Interviewer: The target is thymidylate synthase from Nonlabens, possibly just one domain of it: MNPVKVDQFDFGQLEYYSCFVIGKIDPNVVVDDNVAKVLLNSSKKYFGKNKYVYISDREIGHNVDLSVYKYVDAKRVIGIAIVSSHREELIVSAGKEQAAYSGSFGVFNTMDSAISWAESLVEGQDQ

The starting minibinder is: GEEEEERELEEDPFADPFAVVIHVLSNHPGVGPEARRRFRAAIERLRKRFRERLKEIIEENEGESDEVIAARFLAAIREHKREIREEVREFRAQ

In silico complex, binder last:
Amino acid sequence: MNPVKVDQFDFGQLEYYSCFVIGKIDPNVVVDDNVAKVLLNSSKKYFGKNKYVYISDREIGHNVDLSVYKYVDAKRVIGIAIVSSHREELIVSAGKEQAAYSGSFGVFNTMDSAISWAESLVEGQDQ
Amino acid sequence: GEEEEERELEEDPFADPFAVVIHVLSNHPGVGPEARRRFRAAIERLRKRFRERLKEIIEENEGESDEVIAARFLAAIREHKREIREEVREFRAQ
Repeated sequence: MNPVKVDQFDFGQLEYYSCFVIGKIDPNVVVDDNVAKVLLNSSKKYFGKNKYVYISDREIGHNVDLSVYKYVDAKRVIGIAIVSSHREELIVSAGKEQAAYSGSFGVFNTMDSAISWAESLVEGQDQ
Repeated sequence: GEEEEERELEEDPFADPFAVVIHVLSNHPGVGPEARRRFRAAIERLRKRFRERLKEIIEENEGESDEVIAARFLAAIREHKREIREEVREFRAQ
């Protein structure tokens, strides 16, 4: 499966699909106000008023300033997924992020599982 | 179907049960809108409570090791899944 569009940044990239976006952020980066606003603005431009899921590829990992969740509109970003083959090492950071986020949150050991989950969430909005 | 829903809840300690909720509603198309709204509302209340429990664990365990915090998060996740499973069973029964 190939992305429809890729946005490249100095700190990583966004790979866009029809109802989800995969974020791959460099491991020495902290997702702070500036980074989060770039990610959210780019995603908003791509998805417009459509609901979508953000999938964070964390195989190597990066840090997130939890205060950035104040910028996330859960009515548009209806799900957030974390993907790592070593996801058990991310329990504390993921749990803290889930506590800060009001939408559906999942932690997956494979990208295929996260994609399947994301598609189910978006498809389910029409029920 | 029901087998996939139970497998997801049992096999993956991190799986978000909201995908299961969507699957359950899709598999019961004859259920009226009021019963669907009640089920969604019940699940939304459990998700809100779960999020509050994560916040409580964070506050109560400031300064604890990551190993301790992780264990407490996992216990909260297991309880959340148990509550979701009960709501699904009640929905299927009536």

Designer: Every structure and every effect on binding discussed here is a computed prediction, not a measurement.

Interviewer: What does the first step, D16M+R40Q+R51M+F73W, do to the binder?

Designer: It is predicted to destabilize the complex severely. Binder R51 had hydrogen-bonded to the backbone of target A99 and Y101, which methionine's side chain cannot do. Q40 loses target Q127, M16 shifts away from target W117, and W73 keeps only G95 of the target helix that F73 lay against. Any of these could contribute.

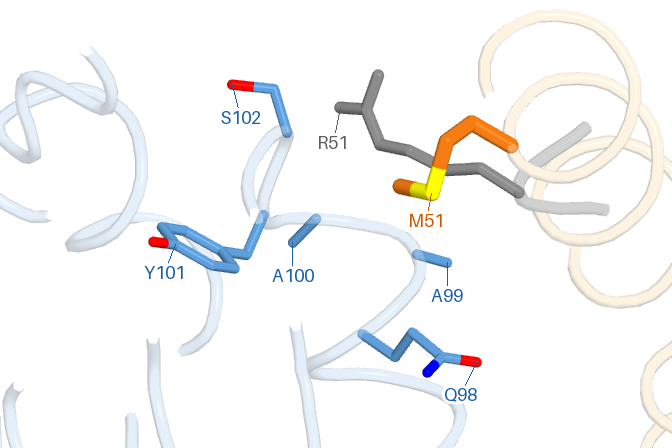
R51M near target Q98 to S102, with the old side chain gray, the new one orange and target residues blue. Here and below, any dashes link polar atoms that lie close in one sampled model; some don't hold up in repeat predictions, and the text doesn't count them.

Interviewer: How about D12N+A71E?

Designer: Affinity is expected to stay about level. Binder position 12 gives up a salt bridge with target R87 and settles against F108, while new hydrogen bonds to target S113 and S104 may compensate. Position 71 makes no lasting contact either way. The starting design remains the current lead.

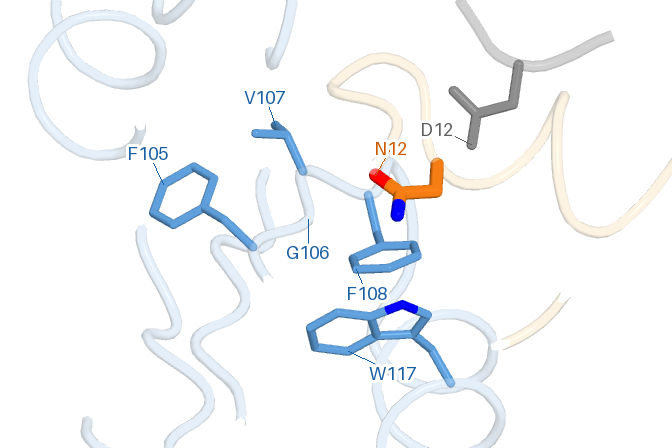
D12N near target F105 to F108 and W117, with the old binder laid onto the new pose.

Interviewer: And A19I+R47E?

Designer: The pair is computed to be neutral and is not kept. The larger I19 rests against target W117, but E47 loses arginine's hydrogen bond to target S104. Binder R51 also trades its backbone partners for target S102. Gains and losses may cancel.

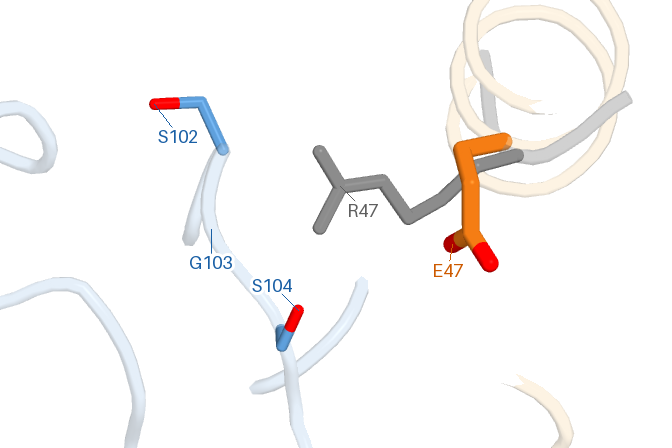
R47E near target S102, G103 and S104.

Interviewer: What comes of D16I+S26Q+D66V+F73Y?

Designer: It is predicted to diminish binding sharply. The binder's placement is too uncertain to read contacts from, so they cannot explain the result.

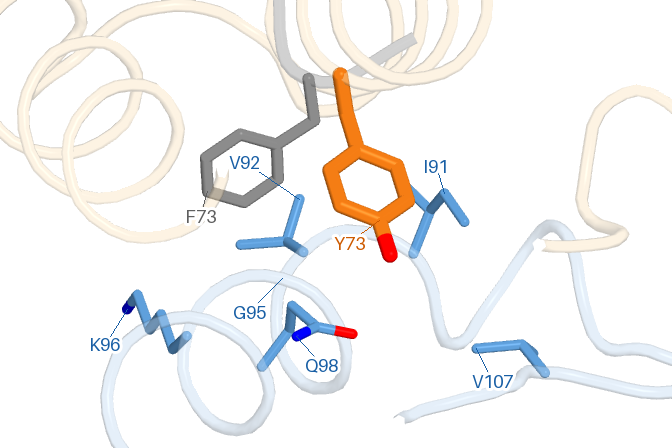
F73Y near target I91, V92, G95, K96, Q98 and V107.

Interviewer: What about K55L+F73Y?

Designer: That is computed to be unfavorable. L55 still touches target A99, as lysine did, but Y73 loses target I91 and K96. Tyrosine's hydroxyl may suit this largely nonpolar patch poorly, though K55L could share the cost.

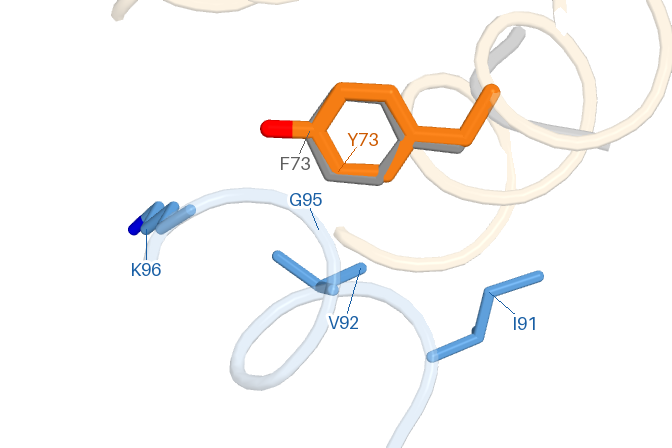
F73Y near target I91, V92, G95 and K96.

Interviewer: And F39L+F73I?

Designer: Predicted binding hardly moves, so the current lead stays. Position 39 has no regular target partner, and I73 retains only target I91. The aromatic ring's wider reach seems dispensable here.

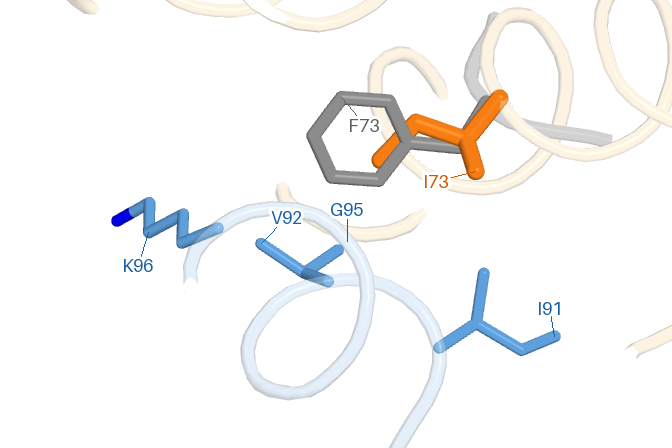
F73I near target I91, V92, G95 and K96.

Interviewer: What happens with P13L+F18K?

Designer: This step is predicted to stabilize the complex and becomes the current lead. Proline, which has no backbone NH to donate, only grazed target R87. L13 lies against target R87 and V107 and forms a backbone-to-backbone hydrogen bond with V107. Binder D12 now meets target G106 and F108, while K18 keeps the contact with target L121. A closer fit along the target strand is the likely gain, although the mutations are not separated.

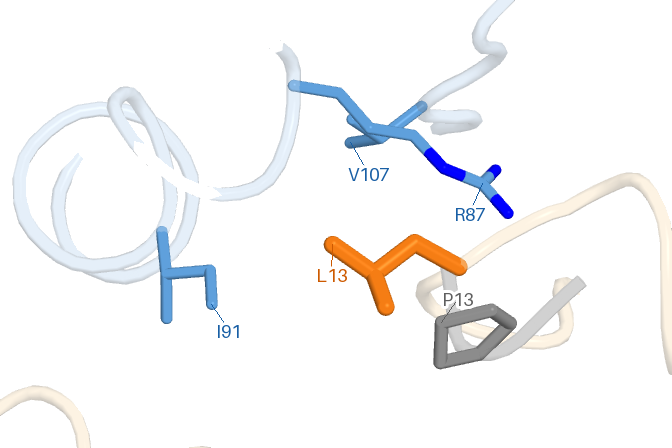
P13L near target R87, I91 and V107, with the old binder laid onto the new pose.

Interviewer: From there, how does D12F+R51Y fare?

Designer: Expected affinity is greatly reduced. F12 moves to target W117, abandoning aspartate's hydrogen bond to the backbone of target V107. Y51 bonds to the backbone of target F105 instead of A99 and Y101. The rings find new partners, but these apparently do not replace the old polar anchors.

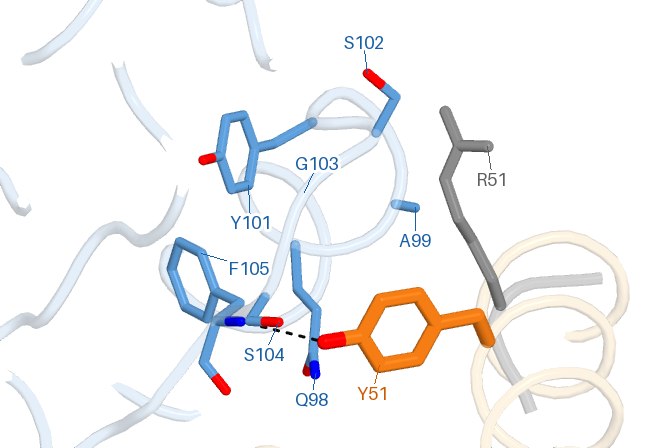
R51Y near target Q98, A99 and Y101 to F105.

Interviewer: What does R40I+R47H do?

Designer: It leaves computed stability essentially unchanged and is set aside. The two arginines' hydrogen bonds to the backbone of target Q127 and S102 disappear, while the binder gains others to target R87 and F105. Neither arginine looks essential.

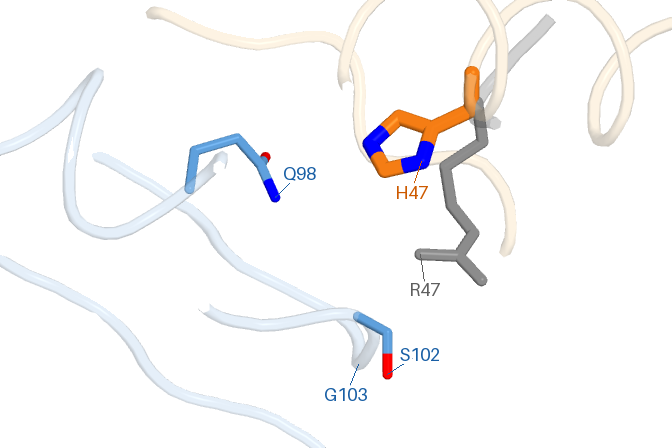
R47H near target Q98, S102 and G103.

Interviewer: And L13T+D16T+K55V+F73M?

Designer: Together they are predicted to diminish binding. T13 hydrogen-bonds to target R87 but loses the backbone pairing with V107, and T16 loses aspartate's bond to target S104. V55 and M73 keep their predecessors' partners, which points tentatively to the binder's loop.

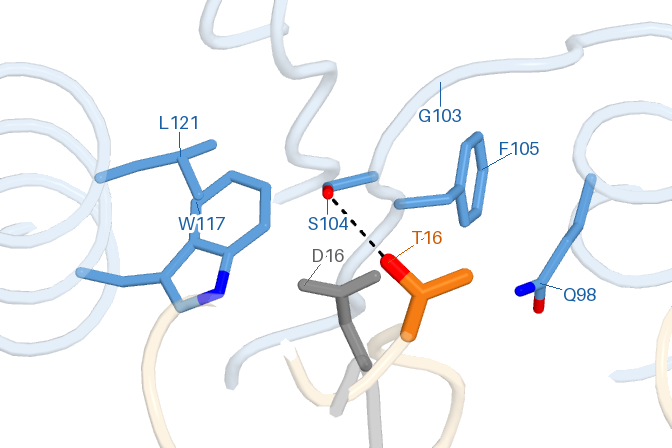
D16T near target Q98, G103 to F105, W117 and L121.

Interviewer: How does D16E+I58A turn out?

Designer: It is computed to be strongly unfavorable. E16 preserves the hydrogen bond to target S104, but the small A58 scarcely reaches target K96, and binder K55 and R40 lose target A99 and Q127. Lost nonpolar bulk at 58 may matter, though the longer acid at 16 could also shift the fit.

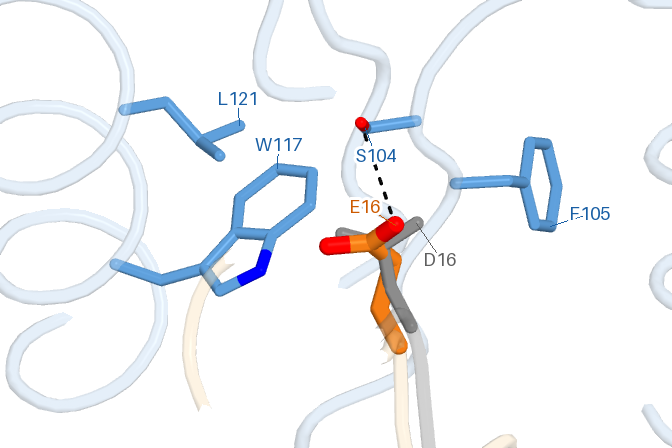
D16E near target S104, F105, W117 and L121.

Interviewer: What about E10Q+I69V?

Designer: No real change in affinity is expected, and the current lead stands. Position 10 only brushes target R87 in either form. V69, one carbon smaller than isoleucine, still sits against target V92.

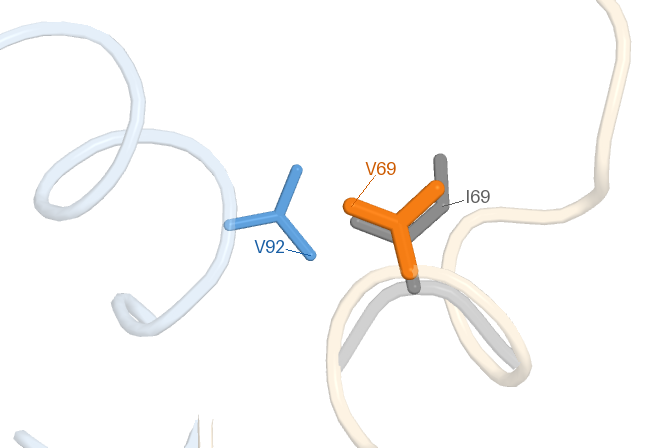
I69V near target V92.

Interviewer: And D12W+L13P+I22L+R51N?

Designer: The set is predicted to destabilize the complex. W12 and P13 both lose their hydrogen bonds to the backbone of target V107. N51 seems too short for arginine's bonds to target A99 and Y101, and L22 slips off target L121. No single cause can be picked out.

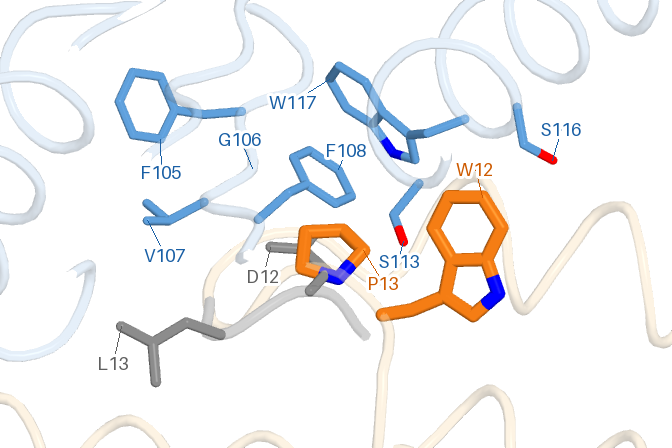
D12W+L13P near target F105 to F108, S113, S116 and W117.

Interviewer: What is the effect of F14V+I69P?

Designer: Predicted binding is diminished by a wide margin. Binder F14 spanned target A94 and G95 on a helix and V107 on the strand, and valine no longer reaches the first two. P69 still touches target V92, but proline may disrupt its own helix. Both are plausible costs.

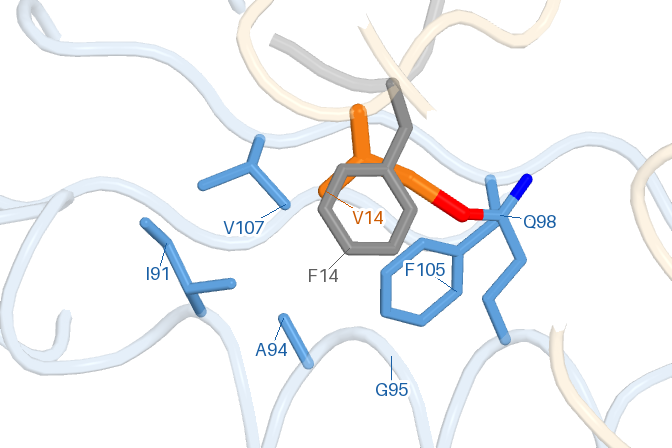
F14V near target I91, A94, G95, Q98, F105 and V107.

Interviewer: How about D12N+A19S?

Designer: This pair is expected to enhance affinity and becomes the current lead. N12 hydrogen-bonds to the backbone of target F105 as well as V107, plausibly because an amide can both donate and accept. S19, like alanine, only skims target W117 and L121. D12N was part of a neutral step earlier, so any benefit may depend on L13 or S19.

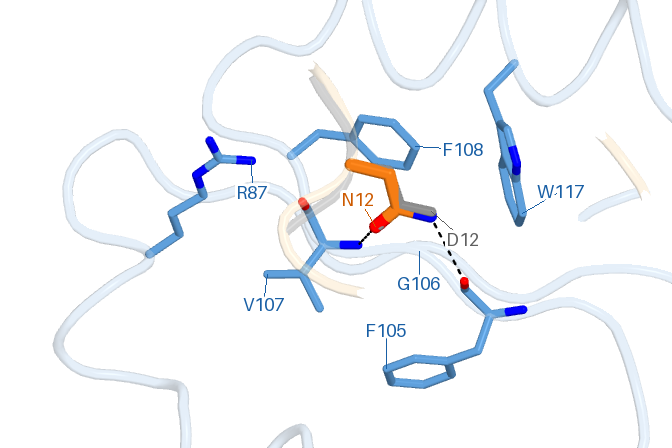
D12N near target R87, F105 to F108 and W117.

Interviewer: What follows from N12G+L13P?

Designer: A large destabilization of the complex is predicted. Glycine has no side chain to bond with, and proline removes the backbone pairing with target V107. Binder F14 and D16 also lose interactions with target Q98 and W117, suggesting that positions 12 and 13 hold the whole loop in place.

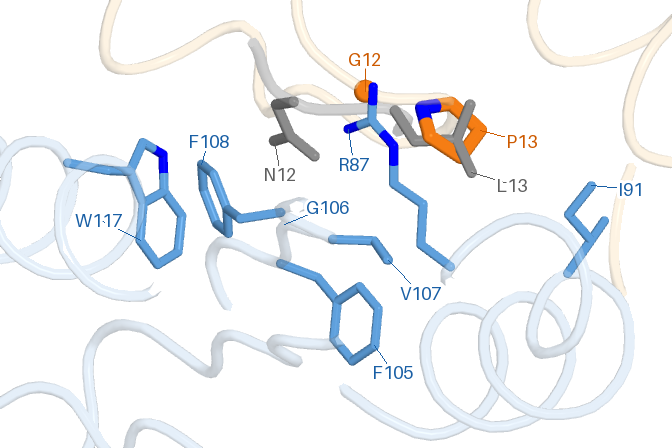
N12G+L13P near target R87, I91, F105 to F108 and W117.

Interviewer: And N12G+I22M+R51W+L54A?

Designer: That combination is computed to be highly unfavorable. G12 again lets go of the target strand, W51 loses the bonds to the backbone of target A99 and Y101, and A54 falls short of target Q98. M22 also leaves target L121 and Q127, so the damage may be spread widely.

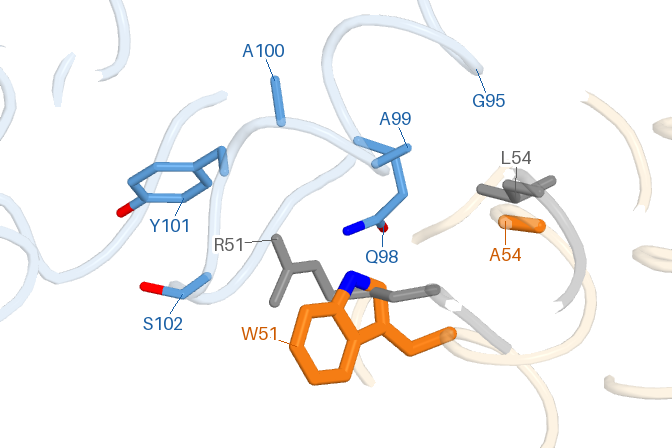
R51W+L54A near target G95 and Q98 to S102.

Interviewer: What does E10R+I43M+F50Y+F73I give?

Designer: It is predicted to boost binding and takes over as the current lead. Y50 keeps the ring contact with target Q98 and adds a hydrogen bond to it. Binder R51 gains the Q98 backbone, and L54 gains target G95 and A99. I73 touches only target I91, perhaps letting its neighbors settle closer, while R10 and M43 make little or no contact. Y50 is an appealing explanation, but nothing isolates it.

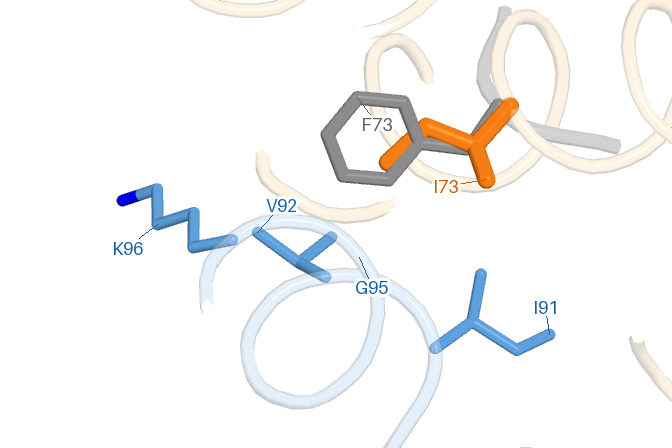
F73I near target I91, V92, G95 and K96.

Interviewer: And R7L+Y50W?

Designer: The computed effect is negligible, so neither mutation is kept. Position 7 stays clear of the target, and W50 both touches and hydrogen-bonds to target Q98, as tyrosine does. Either polar aromatic seems to serve.

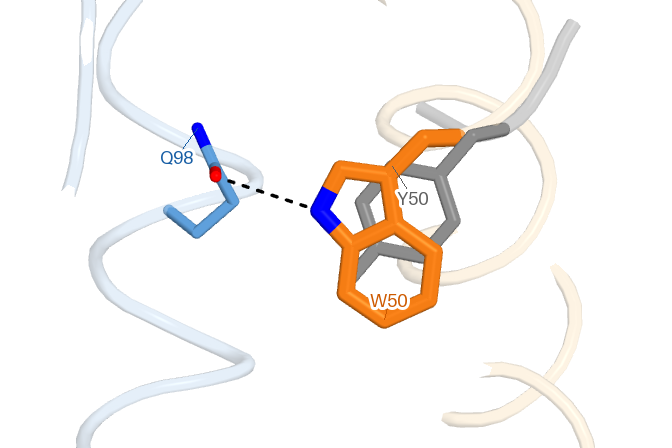
Y50W near target Q98.

Interviewer: Which design comes out best overall?

Designer: The one carrying E10R+D12N+P13L+F18K+A19S+I43M+F50Y+F73I. It is predicted to bind far better than the start, with a confidently modelled interface. Its sequence is: GEEEEERELRENLFADPKSVVIHVLSNHPGVGPEARRRFRAAMERLRKRYRERLKEIIEENEGESDEVIAARILAAIREHKREIREEVREFRAQ

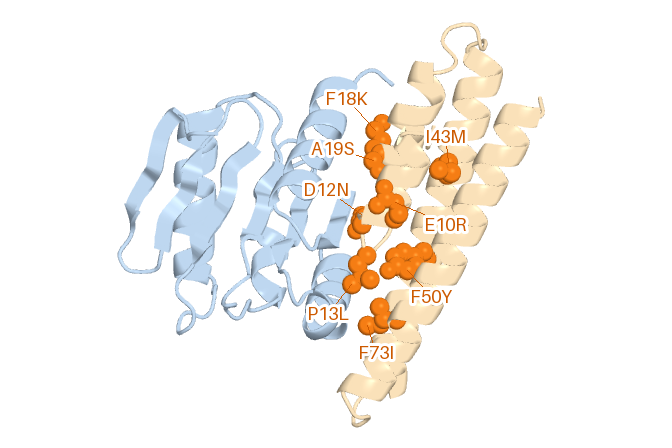
The whole final complex, with the target pale blue, the binder pale orange and side chains that differ from the start as orange spheres.

Interviewer: What does this target want from a binder?

Designer: The predictions favor a loop fitted along the target strand from S104 to F108. On the binder, that means a small hydrogen-bonding side chain such as asparagine at 12, leucine with a free backbone NH at 13, phenylalanine at 14, and aspartate at 16 to reach target S104 and W117.

Along the target helix from I91 to A99, they favor a hydrogen-bonding aromatic at binder position 50, arginine at 51 for the exposed backbone, and nonpolar side chains at 54, 58, 69 and 73. Binder I22 covers target L121 and G124, while 40 and 47 look tolerant.

The predictions argue against glycine or large rings at 12, proline at 13 or 69, shrinking 14, 54 or 58, replacing D16 or R51, and tyrosine or tryptophan at 73. Every step combines mutations, so these preferences are inferences from patterns.